The target was a peptidase M4 C-terminal domain-containing protein from Actinomycetes: MHYSSGPLNHWFYLASEGSGAKTVNGVSSNSPTCNNKPVTGAGRDVAAKVWYATLTNELTSRSGYAEAREGAIRQAKAIYGKGSAQCTSVAAAFDGIAVPAGTQTCSN

The starting design was a 94-residue minibinder: MTLEELLEKIKNIESKEQAIEVLKNVLEFEDKDELNKIKKENAERLAEAIEKFHPEDGLGVFVAAVLISNGADDNGLSSEERKEMLNFAIERLQ

Here is the predicted structure of the unmutated complex.
């Protein structure tokens, strides 16, 4: 894949842990969003399962961030269902790193 | 190997090869109940080491999530899914 590490690592953190200030090993951190909207994390298990399914079932060496978003939302729906909180967190995390929505939404 | 030995290896990762070795140790760890006692901070240390050597696709954070997953609810990873994901991570690091 032809991604830089920053945005995708940020997406993973947002989808798993959510946005906002957190304390890690006694050190405060903040995971902001590019759109100033909060993200509710779905947990590391959910983010890992969705990202694994996307990497293995959806993406190719030619895939970009838009394709990653489309695949991740499709996989989140397949695993957790349309309208699920898990899918909502996945989509919101992509919004939070400024990857625009395509045809896949958590409703369709 | 013991859980304490594994945790010491995680703490001392200084190369990509050592990170791969640690993942292989986790994959083949015989006492899965004891392995499930890995704390979040140790998983995050491994994640940081992996992200240093493979910064492209969130692999380090992915591995941390896999290590601390306990499969306790509808969202959890099965033992077989965990193994599959660890093998995937080992392949990506190579």
């Amino acid at each position: 894949m032809h991604y830089s590490s920053g945005p995708l690592n940020h997406w993973f953190y947002l989808a798993s842990e959510g946005s906002g200030a957190k304390t890690v090993n006694g050190v405060s951190s903040n995971s902001p969003t590019c759109n100033n909207k909060p993200v509710t994390g779905a947990g590391r298990d959910v983010a890992a399962k969705v990202w694994y399914a996307t990497l293995t079932n959806e993406l190719t060496s030619r895939s970009g961030y838009a394709e990653a978003r489309e695949g991740a939302i499709r996989q989140a729906k397949a695993i957790y269902g349309k309208g699920s909180a898990q899918c909502t967190s996945v989509a919101a995390a992509f919004d939070g790193i400024a990857v625009p929505a395509g045809t896949q939404t958590c409703s369709n | 190997m013991t859980l304490e030995e594994l945790l010491e290896k995680i703490k001392n990762i200084e190369s990509k090869e050592q990170a791969i070795e640690v993942l292989k140790n986790v994959l083949e760890f015989e006492d899965k109940d004891e392995l499930n006692k890995i704390k979040k901070e140790n998983a995050e240390r491994l994640a940081e080491a992996i992200e240093k050597f493979h910064p492209e696709d969130g692999l380090g954070v992915f591995v941390a999530a896999v290590l601390i997953s306990n499969g306790a609810d509808d969202n959890g990873l099965s033992s077989e899914e965990r193994k599959e994901m660890l093998n995937f991570a080992i392949e990506r690091l190579q």

The site lay on target helices, with aromatic and aliphatic residues (L8, F12, A48, W51, Y52, L55) beside polar and charged ones (N9, R44, D45, K49, T56). Nothing was assayed; all structures and effects on binding were predicted by a model. The starting design, which could not be placed reliably on the target, served as the first reference, the best design so far against which a variant was compared.

## Variant 1: positions 44, 81 and 88

Relative to the reference, E44->Q in binder helix 3, with E81->A and F88->M in helix 5, was predicted to disfavor complex formation. Two negative charges and an aromatic ring were removed together, and without a settled pose their effects could not be traced.

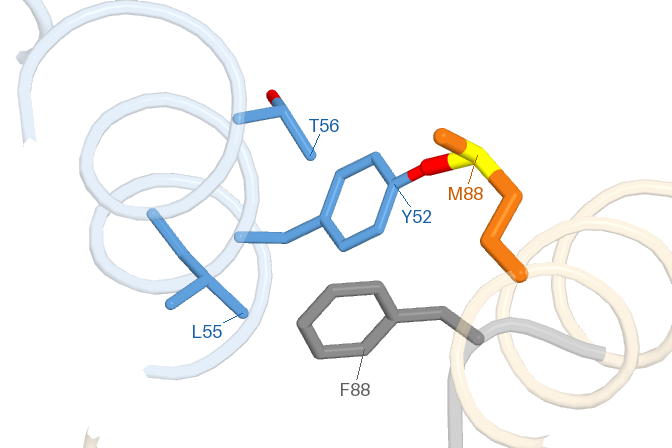
F88->M near target Y52, L55 and T56, with the old side chain gray, the new one orange and target residues blue. Throughout, dashed lines are the polar contacts of just the one model drawn; some don't hold up in repeat predictions, and the text doesn't count them.

## Variant 2: position 92

Checked in silico, R92->V looked like a downgrade. A long, positive side chain in helix 5 became short and hydrophobic, and the binding mode remained undefined.

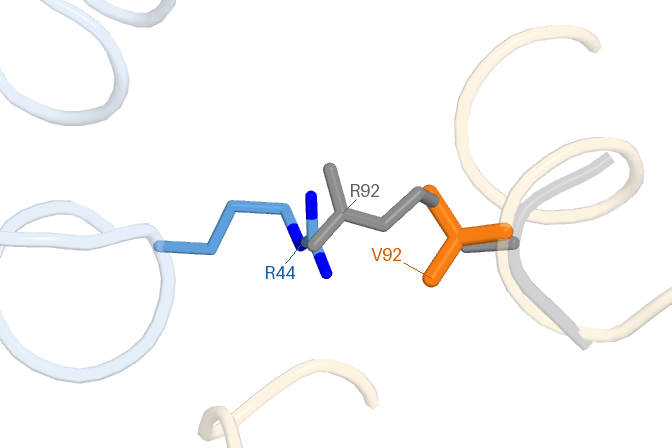
R92->V near target R44, with the old binder laid onto the new pose.

## Variant 3: position 55

For P55->S, the prediction was weakened binding. Serine generally loosens a loop that proline restrains, but neither design had dependable contacts to support that explanation.

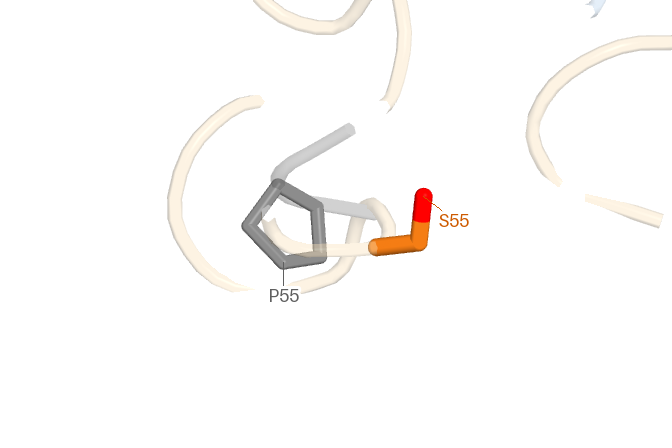
P55->S, with the old binder laid onto the new pose and no target residue close enough to draw.

## Variant 4: position 84

In this binder, E84->V was expected to hinder binding. Valine cannot make the side-chain hydrogen bonds of glutamate and is less suited to a helix, here helix 5. No reliable pose emerged.

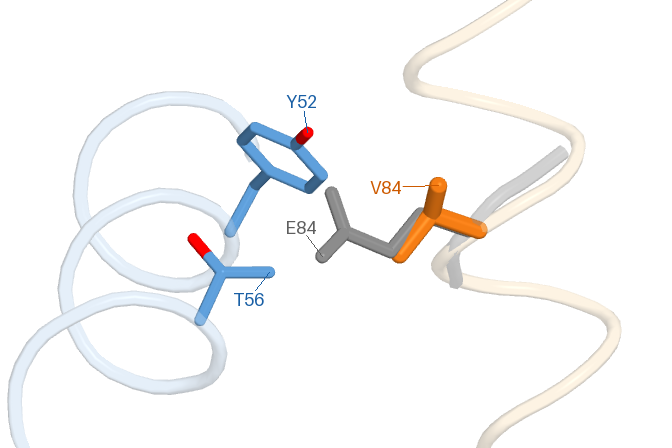
E84->V near target Y52 and T56, with the old binder laid onto the new pose.

## Variant 5: position 62

Introduced into the reference, F62->I produced a predicted loss in binding. The helix 4 position stayed hydrophobic but gave up its flat ring, and the binder's placement was still uncertain.

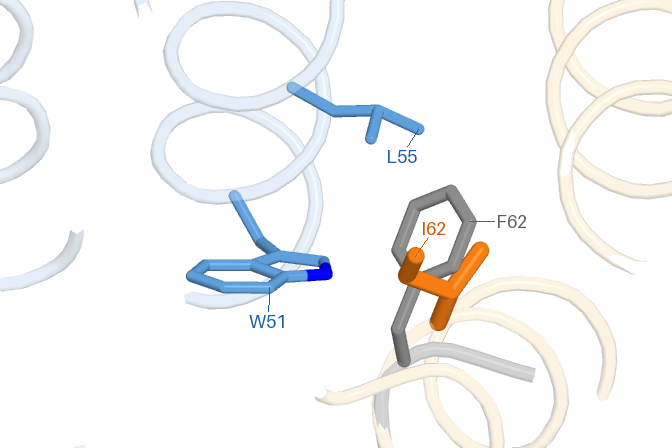
F62->I near target W51 and L55, with the old binder laid onto the new pose.

## Variant 6: position 81

Relative to the reference, E81->H seemed in the model to disfavor association. Like the earlier alanine, histidine removed a negative charge from helix 5, though no trustworthy contacts showed whether that mattered.

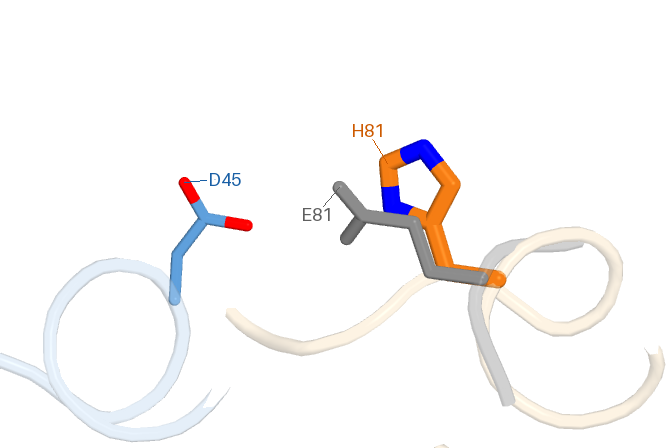
E81->H near target D45, with the old binder laid onto the new pose.

## Variant 7: position 85

On computation, M85->W appeared to be a step down. A bulky, rigid ring replaced a flexible side chain in helix 5, again without a defined interface.

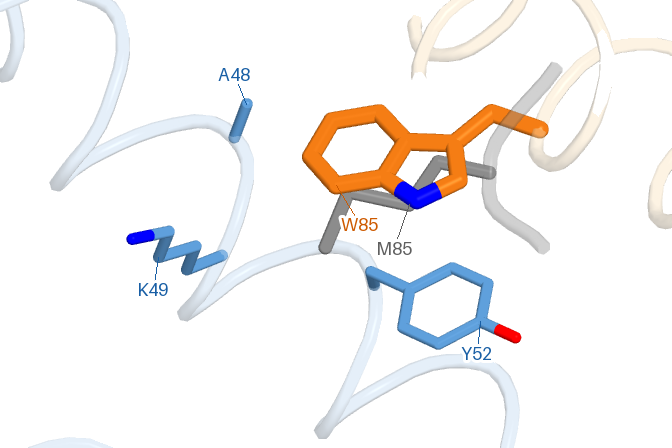
M85->W near target A48, K49 and Y52.

## Variant 8: position 40

With K40->H, the binding prediction was improved. The binder now took a credible pose, with H40 of helix 3 resting against target Y13. A compact, largely neutral ring may have suited that aromatic neighbor better than lysine did. This variant became the reference.

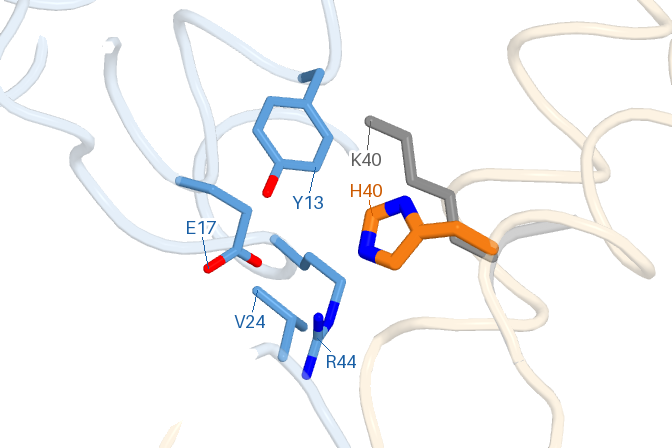
K40->H near target Y13, E17, V24 and R44, with the old binder laid onto the new pose.

## Variant 9: position 55

For this binder, P55->G was predicted to hinder binding. The proline had only grazed target Y3, yet with glycine the pose became unreliable. Since serine had also fared worse, proline's contribution may have been to stiffen the loop.

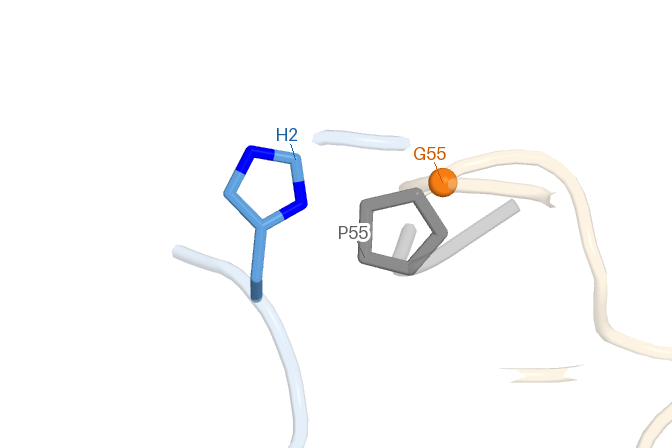
P55->G near target H2, with the variant laid onto the earlier design's pose.

## Variant 10: position 77

Placed in the reference, L77->Y brought a computed loss in binding. The loop leucine had lain against target D45 and K49, whereas the variant had no settled pose. A larger, stiffer ring perhaps fitted poorly beside those side chains.

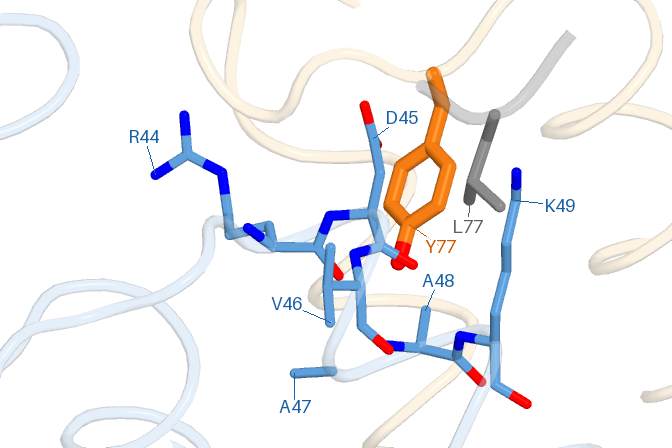
L77->Y near target R44 through K49, with the variant laid onto the earlier design's pose.

## Variant 11: position 62

Compared with the reference, F62->Y was predicted to disfavor the complex. Phenylalanine had nestled against target W51, Y52 and L55, and adding just a hydroxyl left the pose uncertain. This hydrophobic patch probably offered little room or compensation for a buried polar group.

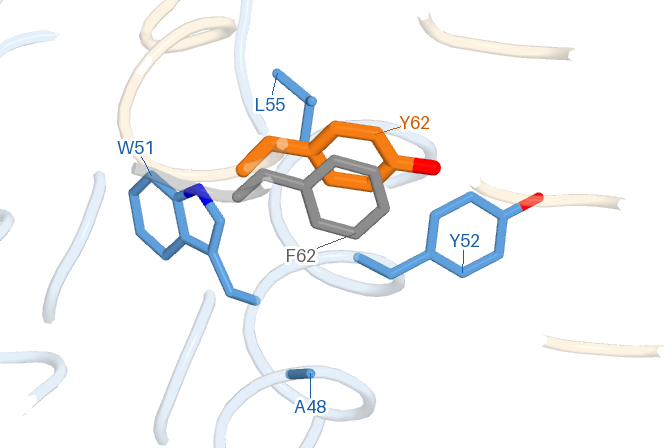
F62->Y near target A48, W51, Y52 and L55.

## Variant 12: positions 51, 62 and 70

Checked in silico, E51->L, F62->M and N70->D together looked like a downgrade, and the pose was no longer dependable. Leucine could not keep the hydrogen bond from E51 in helix 3 to target S5, and methionine lacked the ring that had met W51, Y52 and L55. Binder loop residue N70 had no persistent target contact. The individual effects could not be separated.

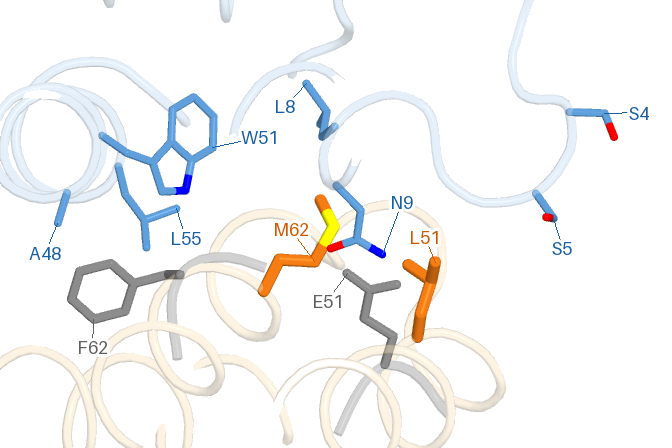
F62->M and E51->L near target residues including S5, N9, W51 and L55.

## Variant 13: position 66

For V66->T, the computed verdict was weaker binding. The valine in helix 4 had just brushed target A48, but the similarly sized threonine left no clear pose. Added polarity may have been costly; so light a contact explained little.

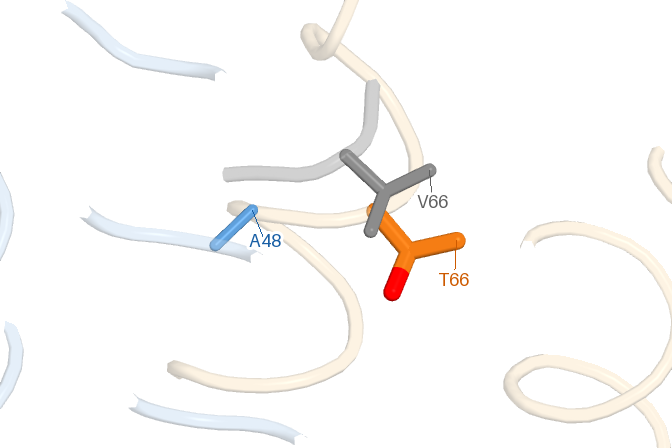
V66->T near target A48.

## Variant 14: position 62

In this binder, F62->W was modelled as hindering binding. The pose survived, with tryptophan touching target L55 and T56 but no longer W51 or Y52. Binder F88 also lost its hold on Y52 and T56, while H40 gained contact with target F12 and a hydrogen bond to E17. The larger ring apparently shifted the interface at the expense of its aromatic packing.

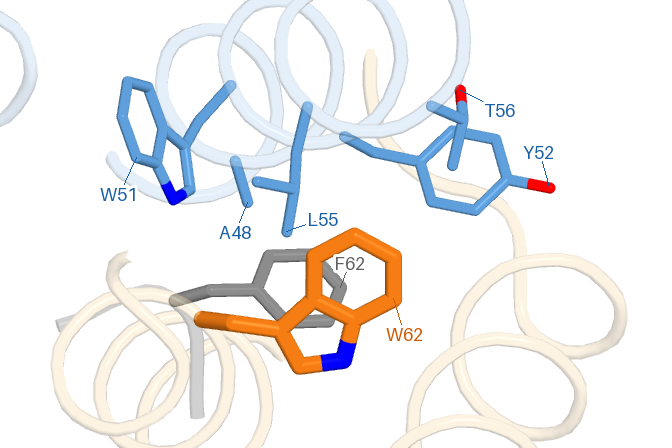
F62->W near target A48, W51, Y52, L55 and T56.

## Variant 15: position 68

Introduced into the reference, I68->K produced a large predicted gain in binding. Both side chains lay against target R44 from helix 4, but the lysine variant lost a backbone hydrogen bond to it and brought like charges close together, so the local contacts did not explain the gain.

Elsewhere, binder A65 reached R44 and binder N75 formed a backbone hydrogen bond with target K49, while E51 lost its packing against target S5. A better overall seating may have outweighed the repulsion. This variant became the reference.

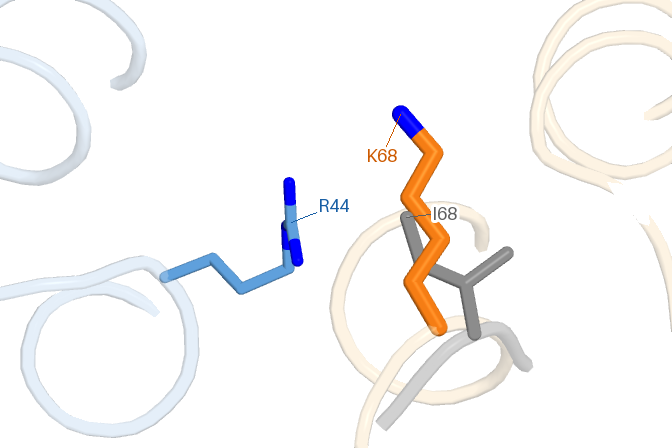
I68->K near target R44, with the old binder laid onto the new pose.

## Variant 16: positions 33, 51 and 53

Relative to the reference, D33->G, E51->D and F53->Y were together predicted to favor complex formation. Position 33, in a loop, and position 53, in helix 3, had no lasting target contact before or after. The shorter D51 gave up the hydrogen bond to target S5 and only skimmed N9.

Binder A65 left target R44, S69 lost a hydrogen bond to target D45, and binder D73 no longer sat near the like charge of D45. That relief may have helped, but no single replacement could be credited. All three were carried forward.

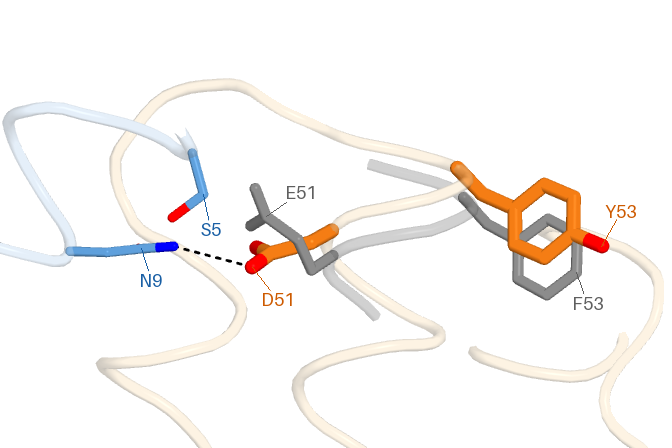
E51->D and F53->Y near target S5 and N9.

## Variant 17: positions 51, 62 and 68

On computation, D51->E, F62->Y and K68->I looked like a severe downgrade, with no reliable pose. The variant undid two retained replacements, at positions touching target N9 and R44, and added a hydroxyl to the ring lodged among target F12, A48, W51 and Y52. Earlier single replacements made both Y62 and I68 plausible causes.

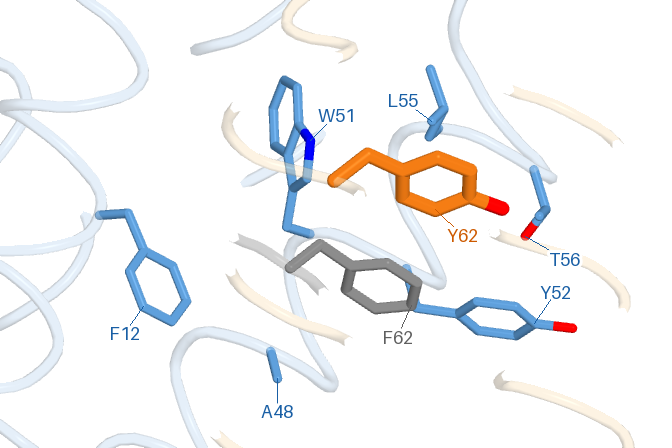
F62->Y near target F12, A48, W51, Y52, L55 and T56.

## Variant 18: positions 62, 65 and 85

With F62->W, A65->G and M85->R, predicted binding was greatly weakened and the pose became uncertain. Tryptophan enlarged the central ring, and glycine removed the methyl group that had met target F12. Arginine put a positive charge where methionine had fitted against target A48, K49 and Y52. Each could have contributed.

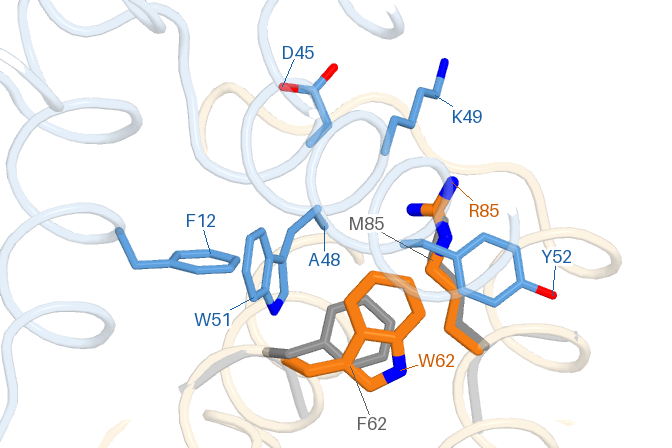
F62->W and M85->R near target F12, D45, A48, K49, W51 and Y52, with the variant laid onto the earlier design's pose.

## What the target favored

The best design was variant 16, carrying D33->G, K40->H, E51->D, F53->Y and I68->K. It had a confidently modelled interface and far better predicted binding than the start.

Its sequence was: MTLEELLEKIKNIESKEQAIEVLKNVLEFEDKGELNKIKHENAERLAEAIDKYHPEDGLGVFVAAVLKSNGADDNGLSSEERKEMLNFAIERLQ

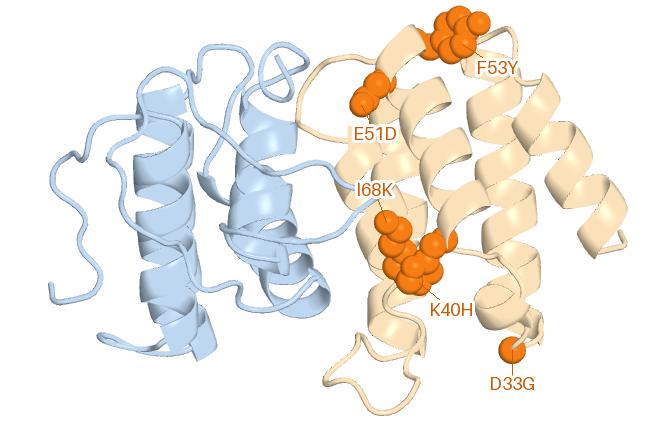
The final complex, with the target pale blue, the binder pale orange and side chains that differ from the start as orange spheres.

The predictions favored a hydrophobic center built on binder helices 4 and 5. F62 sat among target F12, A48, W51 and Y52, and every variant replacing it fared worse. Beside it, V61 met target N9 and F12, the small A65 met F12, the flexible M85 lay along A48, K49 and Y52, and F88 covered Y52, L55 and T56.

Around this center, they favored acidic side chains in helix 5, where E81 formed a salt bridge with target K49 and E84 a hydrogen bond with Y52. In the loops, L77 rested on target D45 and K49, while D57 touched L55 and made a backbone hydrogen bond with W51. Lysine was preferred to isoleucine at binder position 68 despite neighboring target R44, and histidine to lysine at 40, although H40 was not among the final contacts.

The predictions argued against changing the size or polarity of F62, putting large rings at binder positions 77 or 85, removing the acids at 81 or 84, making V66 polar, or loosening the loop at P55.